User: Two chains are modelled together here, and each edit is tried on the best design so far, the template. The target, a sarcoplasmic calcium-binding protein from Paramuricea clavata, is MNPSDSQIAFRLRKLRTIFTRFDMDKDGYMSKEDFELMAKKLNELSNATGEQAESRRKAFMHCADIFGFTPGVKTLREEAVKNMNEVMLKLSLEEQRAMSDNILNPIFDAMDLDQNGNISLDEYKTYTQVLALDLSDEDKVKSFNLIDANQDGQISREEFLKAAFEYLCKFEENEFSKVFYGPLVP
The 67-residue minibinder it starts from is SSERLREIARRLEEAARRLGGDESLARAIVERLKNFSEPALRILGSYLIFDDPEELKRFFKEVERAR

Folding the sequences together gives this model.
Amino acid sequence: MNPSDSQIAFRLRKLRTIFTRFDMDKDGYMSKEDFELMAKKLNELSNATGEQAESRRKAFMHCADIFGFTPGVKTLREEAVKNMNEVMLKLSLEEQRAMSDNILNPIFDAMDLDQNGNISLDEYKTYTQVLALDLSDEDKVKSFNLIDANQDGQISREEFLKAAFEYLCKFEENEFSKVFYGPLVP
Amino acid sequence: SSERLREIARRLEEAARRLGGDESLARAIVERLKNFSEPALRILGSYLIFDDPEELKRFFKEVERAR
Repeated sequence: MNPSDSQIAFRLRKLRTIFTRFDMDKDGYMSKEDFELMAKKLNELSNATGEQAESRRKAFMHCADIFGFTPGVKTLREEAVKNMNEVMLKLSLEEQRAMSDNILNPIFDAMDLDQNGNISLDEYKTYTQVLALDLSDEDKVKSFNLIDANQDGQISREEFLKAAFEYLCKFEENEFSKVFYGPLVP
Repeated sequence: SSERLREIARRLEEAARRLGGDESLARAIVERLKNFSEPALRILGSYLIFDDPEELKRFFKEVERAR
């Protein structure tokens, strides 16, 4: 099924939002170094060292690799958006879910600071700080509660992956569209 | 075809041998990828985790169904 022009524009807006959050120095370019900075910030905020710190660096480096960023090369943010949109449009929804899961599983592990298999509100807030999501404290809690579908006060892996999939891969606006990576950019 | 596509093809053929020797699936996947741009192939090449053949099979099951 071919998406309409408006559906494609919405997908592009969501991708622009993601890459805006990932552009750590806000220079309009994407680089593998942005992901190293994200990992460094997460490790600093969580006081991680040793193997834990390296594991998180690898998770963000994996994410950078998936998005096609190479060491020492800067890519225009809009070019990165176009390239990922091409990949997603040429994959089935099921293939997109598999890709989304592959990207976000290591990120979930990185967010799960005490490795208990769930993401606490505090761990979630730390992650929102790393990405500089433009969310108030109230909106961070609202976002957490939307992802925590069974309302048990923790985000399971399945809940996180589902929310990511609904944000990234669906063409229709849904409850995650304006919260998972913060307010949508233009 | 691009150098990236040839690298992907080689990795897929190697993975197909580990999956019981179905090289025709690997060739079908490569045919599907021919129209991807080089930047898109870089994304897919980085994503395709050839260390887990069962994930690769699940990812390309649409191609298998179309045969």
How does that binder sit?

Model: It lies against target helices running from about His62 to Asn102. No binding here has been measured; every structure and every outcome is inferred by computation. Binder Ile43 packs among the target's Phe67, Asn83, Met84 and Val87, Tyr47 on Ile66, Met99 and Asn102, and Phe59 on Leu91 and Glu95. Binder Arg32 forms a salt bridge with target Glu95, while Asn35 and Ser37 hydrogen-bond to Lys90 and Glu86.

User: Take p.Tyr47Arg with p.Phe59Tyr. What do the old residues do, and what follows?

Model: Both are the aromatic contacts just described, one in helix 3 and one in helix 4. The pair is predicted to diminish binding sharply, so the template stays. The model settles on no placement, leaving no new contacts to read. A likely factor is arginine's charge, which suits the greasy Ile66 and Met99 poorly.

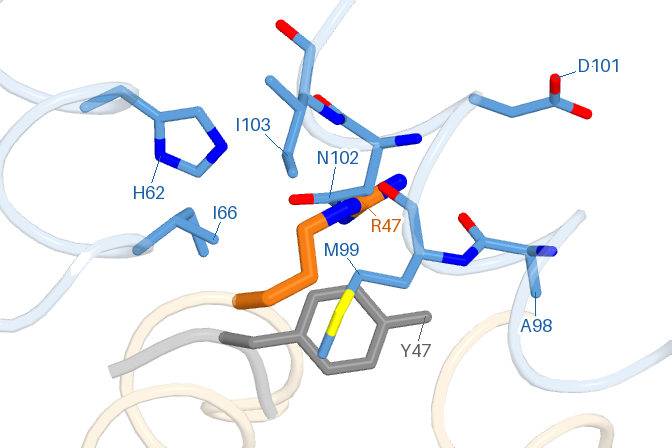
Binder p.Tyr47Arg, old side chain gray and new one orange, laid onto the earlier pose beside target residues in blue, including Ile66, Met99 and Asn102. The close-ups each come from a single predicted structure, whose polar contacts are dashed; the text follows the consensus of the predictions, so the two can differ.

User: And p.Phe36Gly with p.Phe59Met?

Model: Phe36, in the loop before helix 3, rests on target Lys90; Phe59 covers Leu91 and Glu95. Binding is predicted to diminish sharply, and neither edit is kept. Again the modelled position is too uncertain to give contacts. Glycine has no side chain to cover Lys90, which may contribute, though the two edits can't be separated.

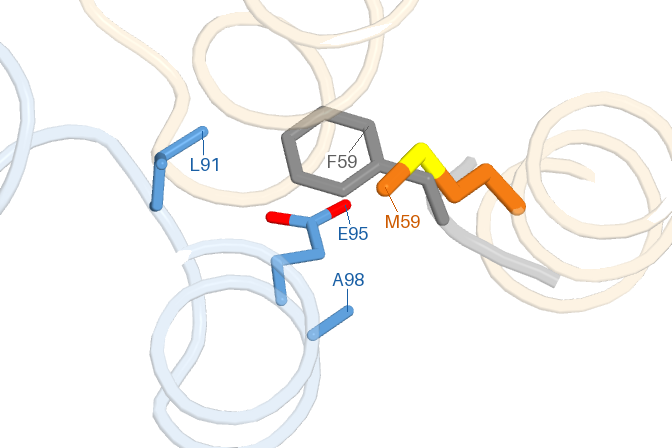
Binder p.Phe59Met laid onto the earlier pose, near target Leu91, Glu95 and Ala98.

User: What about p.Ser37His and p.Arg42Asn?

Model: Ser37 hydrogen-bonds to target Glu86 through both backbone and side chain, and Arg42 packs against Gly68 and Thr70. Together the edits are predicted to cause a large drop in binding, so the template is unchanged. No reliable contacts emerge. Histidine is much bulkier than serine and may not fit so close to Glu86.

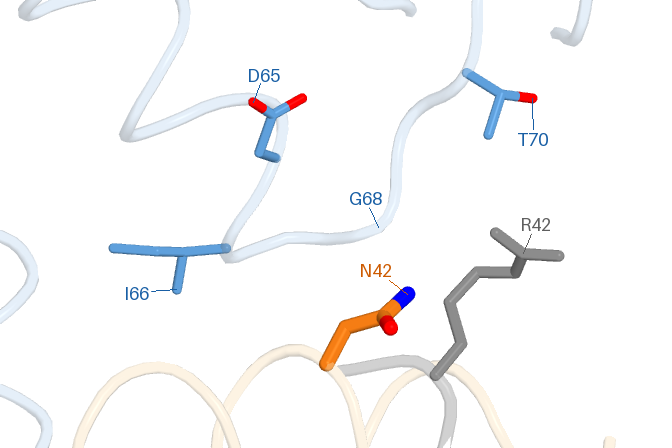
Binder p.Arg42Asn near target Asp65, Ile66, Gly68 and Thr70.

User: Next, p.Ile43Thr plus p.Glu62Met.

Model: Ile43 sits among target Phe67, Asn83, Met84 and Val87. Glu62, in helix 4, lies near Glu95, a like charge. This variant is predicted to diminish binding, plainly but less severely than the ones above, and the template stands. Its pose is unresolved. Threonine is smaller and more polar than isoleucine, a probable handicap in a hydrophobic patch.

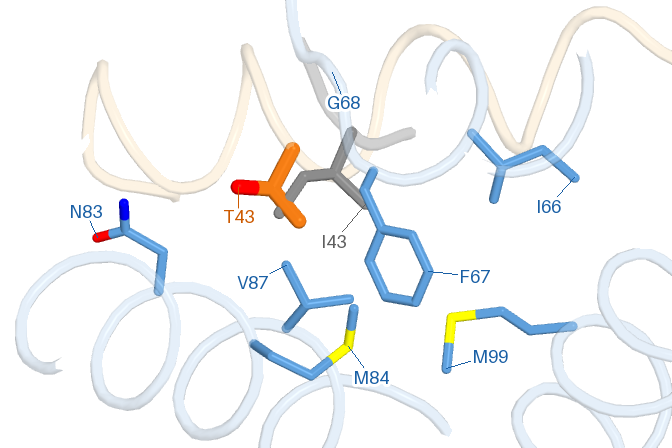
Binder p.Ile43Thr among target residues including Phe67, Asn83, Met84 and Val87.

User: Suppose position 43 becomes acidic and 47 larger: p.Ile43Glu with p.Tyr47Trp?

Model: The same hydrophobic patch is affected, along with Tyr47's contacts to target Ile66, Met99 and Asn102. Predicted binding falls sharply, and the template is kept. The model can't place this variant with confidence either. Burying glutamate's charge against Phe67 and Val87 is probably costly; what tryptophan adds or removes is unclear.

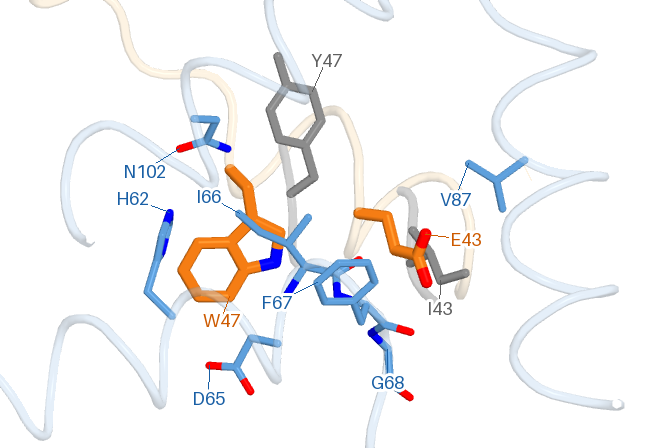
Binder p.Ile43Glu and p.Tyr47Trp near target residues including Ile66, Phe67, Val87 and Asn102.

User: Now p.Asp51Val and p.Ala66Ser. Do those positions touch the target?

Model: Neither has a steady contact, before or after. Even so, the pair is predicted to boost binding, and both edits enter the template. Elsewhere, binder Phe50 now packs on target Asp65 and Ile66, while Leu44 loses Val87 and Ser46 loses its packing on Asp65. These mixed changes don't explain the gain.

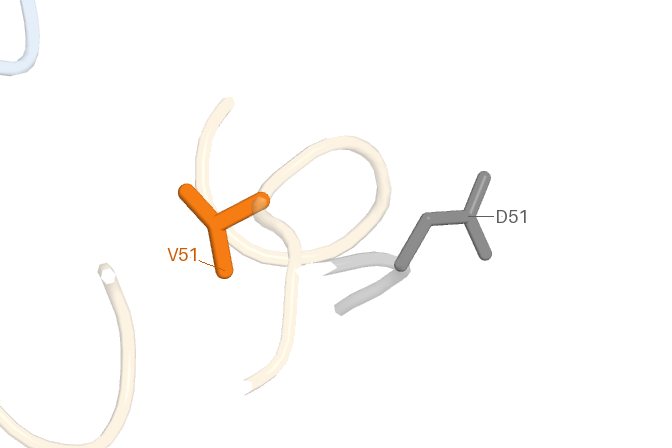
Binder p.Asp51Val, with the old binder laid onto the new pose and no target residue close enough to be drawn.

User: On that template, try four at once: p.Arg32Phe, p.Tyr47Ile, p.Phe50Gly and p.Glu62Asn.

Model: Arg32 holds Glu95 by a salt bridge and hydrogen-bonds to the backbone of Lys90. Tyr47 and Phe50 both pack on Ile66, and Glu62 hydrogen-bonds to Ser92 but sits near Glu94's like charge. The set is predicted to diminish binding sharply and is dropped. No dependable pose results. Phenylalanine can't replace arginine's charge pairing with Glu95, one plausible cause among four edits.

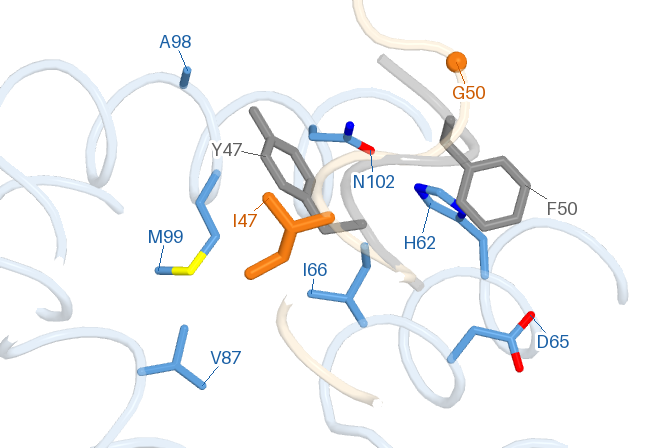
Binder p.Tyr47Ile and p.Phe50Gly near target residues including His62, Asp65, Ile66 and Met99.

User: How does p.Ile43Phe with p.Glu62Ala fare?

Model: Ile43 now packs on target Asn83, Met84 and Val87, and Glu62 is as just described. This variant is predicted to boost binding, so both edits carry forward. Phe43 packs on Phe67, Val87 and Met99, and Ala62 rests on Glu94 and Glu95. Tyr47 also gains a backbone hydrogen bond with Ile66, though Ser46 loses one to Asp65. The larger aromatic ring probably fills the hydrophobic patch better, but alanine's removal of a like charge could matter too.

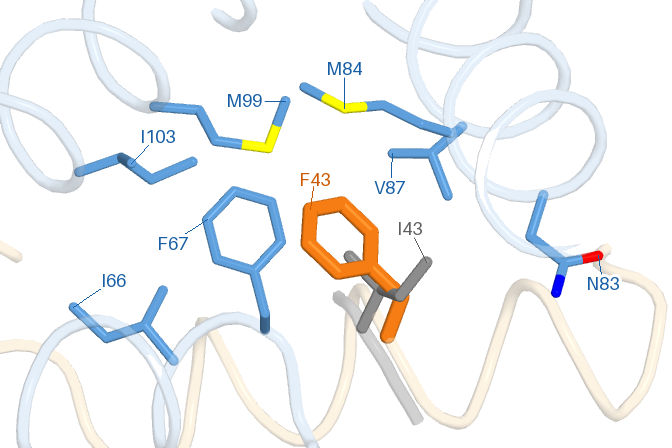
Binder p.Ile43Phe among target residues including Phe67, Met84, Val87 and Met99.

User: Four more on the updated template: p.Asn35Asp, p.Phe36Leu, p.Pro39Gly and p.Phe50Ala.

Model: Asn35 makes a backbone hydrogen bond to Lys90, Phe36 packs on Val87 and Lys90, Pro39 is only marginally in contact with Asn83, and Phe50 packs on Asp65 and Ile66. Together they are predicted to boost binding, and all four are adopted. Leu36 adds Glu86 to its contacts, Gly39 gains a backbone hydrogen bond to Asn83, and Ala50 keeps both of its neighbors. Asp35 has only weak contact with Glu86 and Lys90. Glycine's flexibility may help the backbone approach Asn83, but no single edit can be credited.

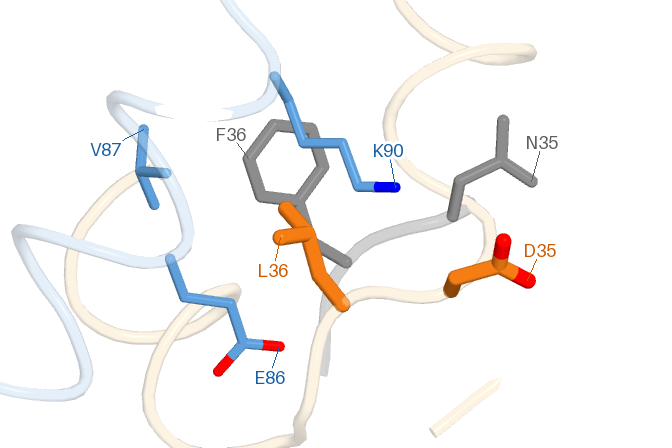
Binder p.Phe36Leu and p.Asn35Asp near target Glu86, Val87 and Lys90.

User: Would p.Leu36Ile, together with p.Ala62His, change much?

Model: Leu36 covers target Glu86, Val87 and Lys90; Ala62 lies on Glu94 and Glu95. The prediction is a sharp loss of binding, and the template stays put. Ile36 no longer packs on Lys90, and His62 has no steady contact. Gly39's hydrogen bond to Asn83 and Arg58's salt bridge with Asp101 also vanish. Histidine's bulk may disturb the close packing of helix 4.

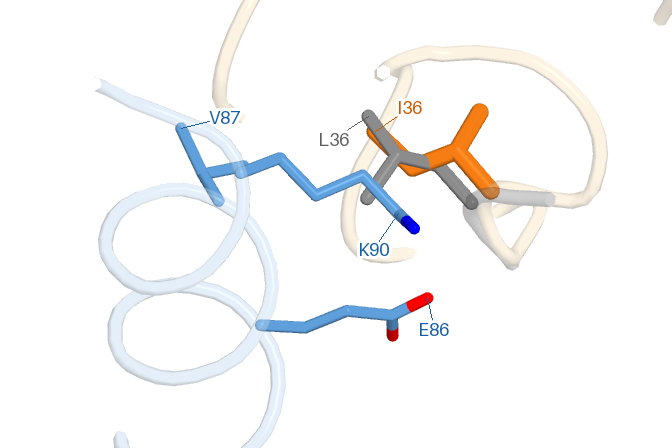
Binder p.Leu36Ile near target Glu86, Val87 and Lys90.

User: And p.Phe59Leu with p.Ala62Gln?

Model: Phe59 packs on Leu91, Glu95 and Ala98, beside Ala62 on Glu94 and Glu95. The pair is predicted to diminish binding, by a plain margin, and isn't taken up. Leu59 loses Leu91, while Gln62 gains a hydrogen bond to Glu94. The Arg58 to Asp101 salt bridge is lost as well. Leucine lacks phenylalanine's broad ring, which probably costs coverage.

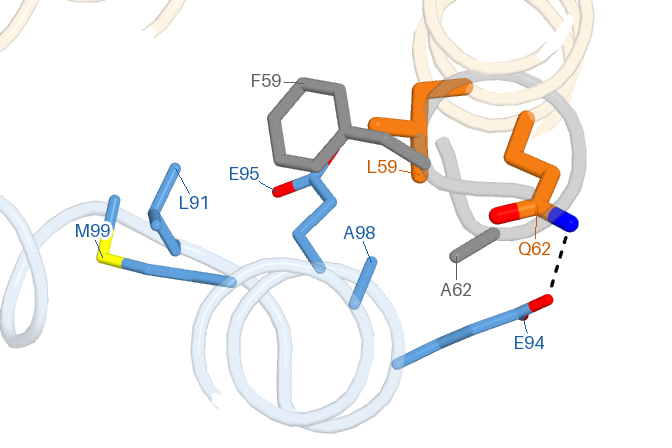
Binder p.Phe59Leu and p.Ala62Gln near target residues including Leu91, Glu94, Glu95 and Ala98.

User: What if p.Arg32Asn is paired with p.Phe43Ile, a return to the original residue at 43?

Model: Arg32 still pairs with target Glu95, and Phe43 reaches Phe67, Asn83, Met84, Val87 and Met99. Predicted binding drops sharply, leaving the template as it was. Asn32 has only slight contact with Lys90, and Ile43 loses Phe67 and Met99. Asparagine has no positive charge to offer Glu95, and that likely hurts, alongside the smaller side chain at 43.

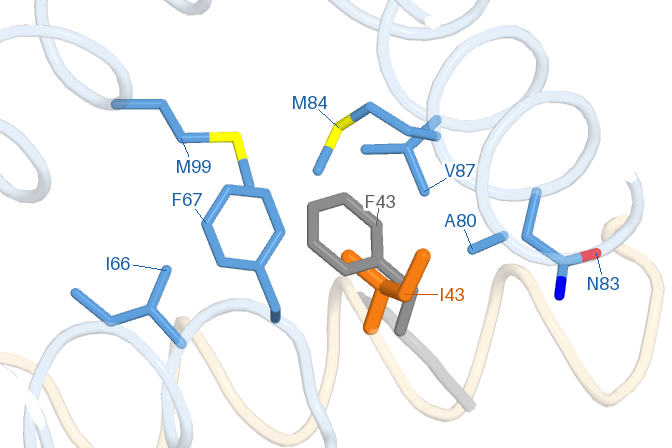
Binder p.Phe43Ile among target residues including Phe67, Asn83, Val87 and Met99.

User: Consider p.Ala40Gln and p.Ala50Thr.

Model: Ala40 hydrogen-bonds to Asn83 through its backbone and packs on Glu86; Ala50 packs on Asp65 and Ile66. The two edits are predicted to weaken binding greatly and are set aside. Gln40 actually gains contacts, with Asn83, Val87 and a hydrogen bond to Glu86, and Thr50 keeps its own. But Leu36 loses Glu86 and Val87, and Ser37 loses its backbone hydrogen bond. Glutamine's size may be crowding that loop.

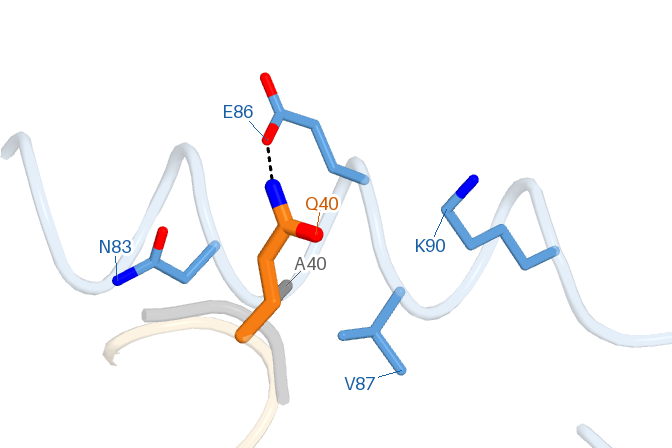
Binder p.Ala40Gln near target Asn83, Glu86, Val87 and Lys90.

User: Then p.Gly21Ala and p.Leu33Val, both away from the main contacts?

Model: Yes, neither old residue has a steady target contact. The variant is predicted to boost binding, and both edits join the template. Ala21 still touches nothing steadily, Val33 just reaches Lys90, and Ala40 gains packing on Asn83. Such small changes don't account for the improvement.

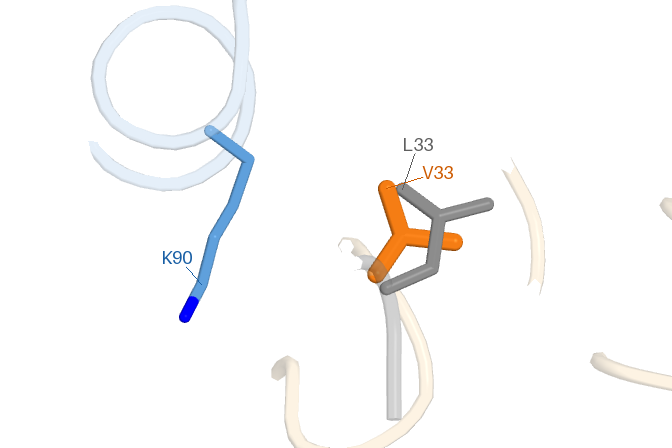
Binder p.Leu33Val near target Lys90.

User: On this template, p.Arg32Ser with p.Phe43Ala?

Model: That replaces Arg32's salt bridge to Glu95 and Phe43's wide hydrophobic contact. Binding is predicted to diminish plainly, so neither edit is retained. Ser32 and Ala43 have only faint contacts, although binder Arg67 forms a new salt bridge with Glu95. Alanine is probably too small to fill the patch that phenylalanine covers.

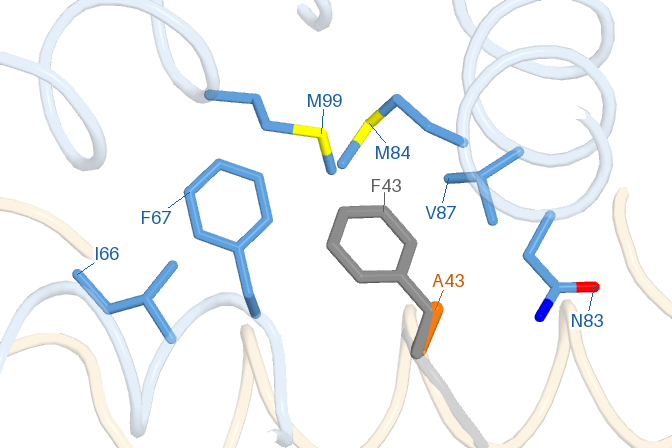
Binder p.Phe43Ala among target residues including Phe67, Met84, Val87 and Met99.

User: A broader set: p.Arg32Thr, p.Leu36Gly, p.Glu55Lys and p.Arg58Ile.

Model: Arg32 pairs with Glu95, Leu36 covers Glu86, Val87 and Lys90, Glu55 is on the fringe near Asn102, and Arg58 forms a salt bridge with Asp101. The set is predicted to diminish binding sharply, and the template remains. The binder shifts: Thr32 packs on Lys90, Gly36 hardly meets Glu86, and Lys55 and Ile58 make no steady contact. Binder Asp22 also ends up near Glu94 and Glu95. Losing two positive charges that face target acids is a likely contributor.

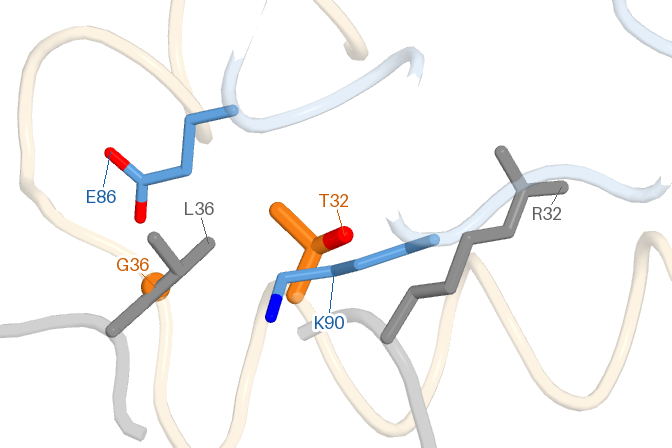
Binder p.Arg32Thr and p.Leu36Gly near target Glu86 and Lys90, with the old binder laid onto the new pose.

User: What do p.Asp35Ser and p.Phe59His do?

Model: Asp35 now forms a salt bridge with target Lys90, and Phe59 packs on Leu91, Glu95 and Ala98. Predicted binding falls by a large margin, and the template holds. Ser35 keeps a hydrogen bond to Lys90, but His59 retains only Ala98. Histidine is more polar than phenylalanine and probably suits Leu91 less well.

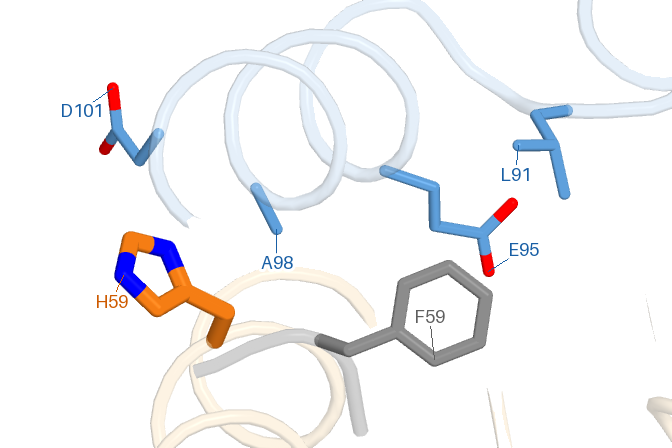
Binder p.Phe59His near target Leu91, Glu95, Ala98 and Asp101.

User: And p.Val33Glu with p.Phe59Arg?

Model: Val33 is at the edge of Lys90, and Phe59 is the same helix 4 anchor. The pair is predicted to diminish binding sharply, so it isn't carried forward. Glu33 has no steady contact, and Arg59 only grazes Leu91. Arg32 also loses both its salt bridge with Glu95 and its hydrogen bond to Lys90. One plausible reason is that the new Glu33 draws Arg32 away from the target.

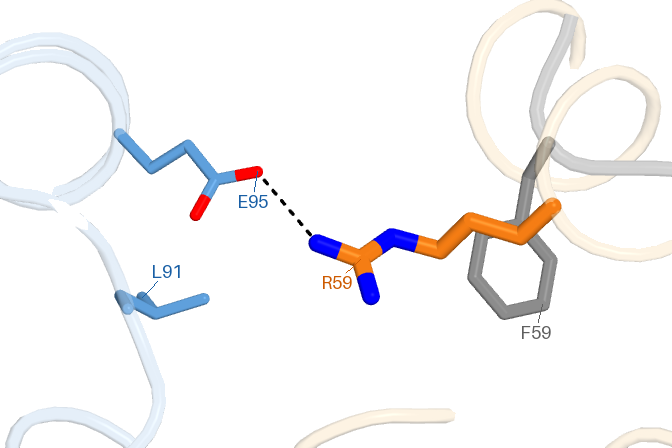
Binder p.Phe59Arg near target Leu91 and Glu95, with the old binder laid onto the new pose.

User: Which design is best overall, and what does this target want?

Model: The best is the template completed by p.Gly21Ala and p.Leu33Val, with a large predicted gain in binding over the start: SSERLREIARRLEEAARRLGADESLARAIVERVKDLSEGALRFLGSYLIAVDPEELKRFFKAVERSR

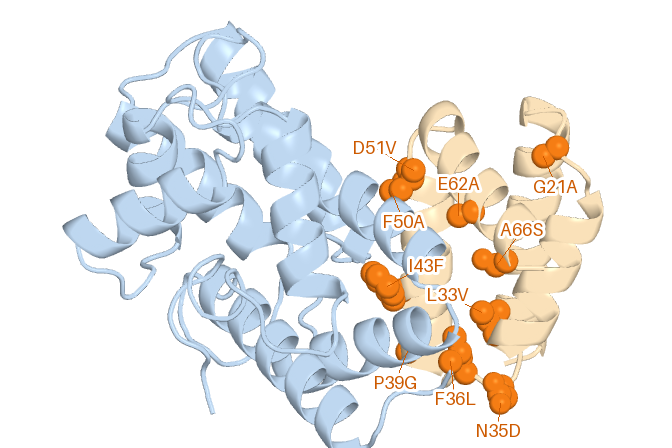
The whole final complex, target pale blue and binder pale orange, with the side chains that differ from the start as orange spheres.

Model: The predictions favor a large aromatic at binder position 43, against Phe67, Met84, Val87 and Met99, and phenylalanine at 59, over Leu91, Glu95 and Ala98. Tyrosine at 47 is favored beside Ile66, Met99 and Asn102. Around them, the target is rich in acids: arginine at 32 suits Glu95, and arginine at 58 suits Asp101. Lys90 is the exception, and aspartate at 35 pairs with it. Leucine at 36, serine at 37 and small residues at 39, 40, 50 and 62 accompany the best prediction.

What to avoid is charge or lost bulk at 43 and 59, loss of the positive charge at 32, and larger side chains at 40 or 62. Every variant combines edits, so these are leanings rather than isolated effects, and the gains from the variants at 51 and 66, and at 21 and 33, remain unexplained by contacts.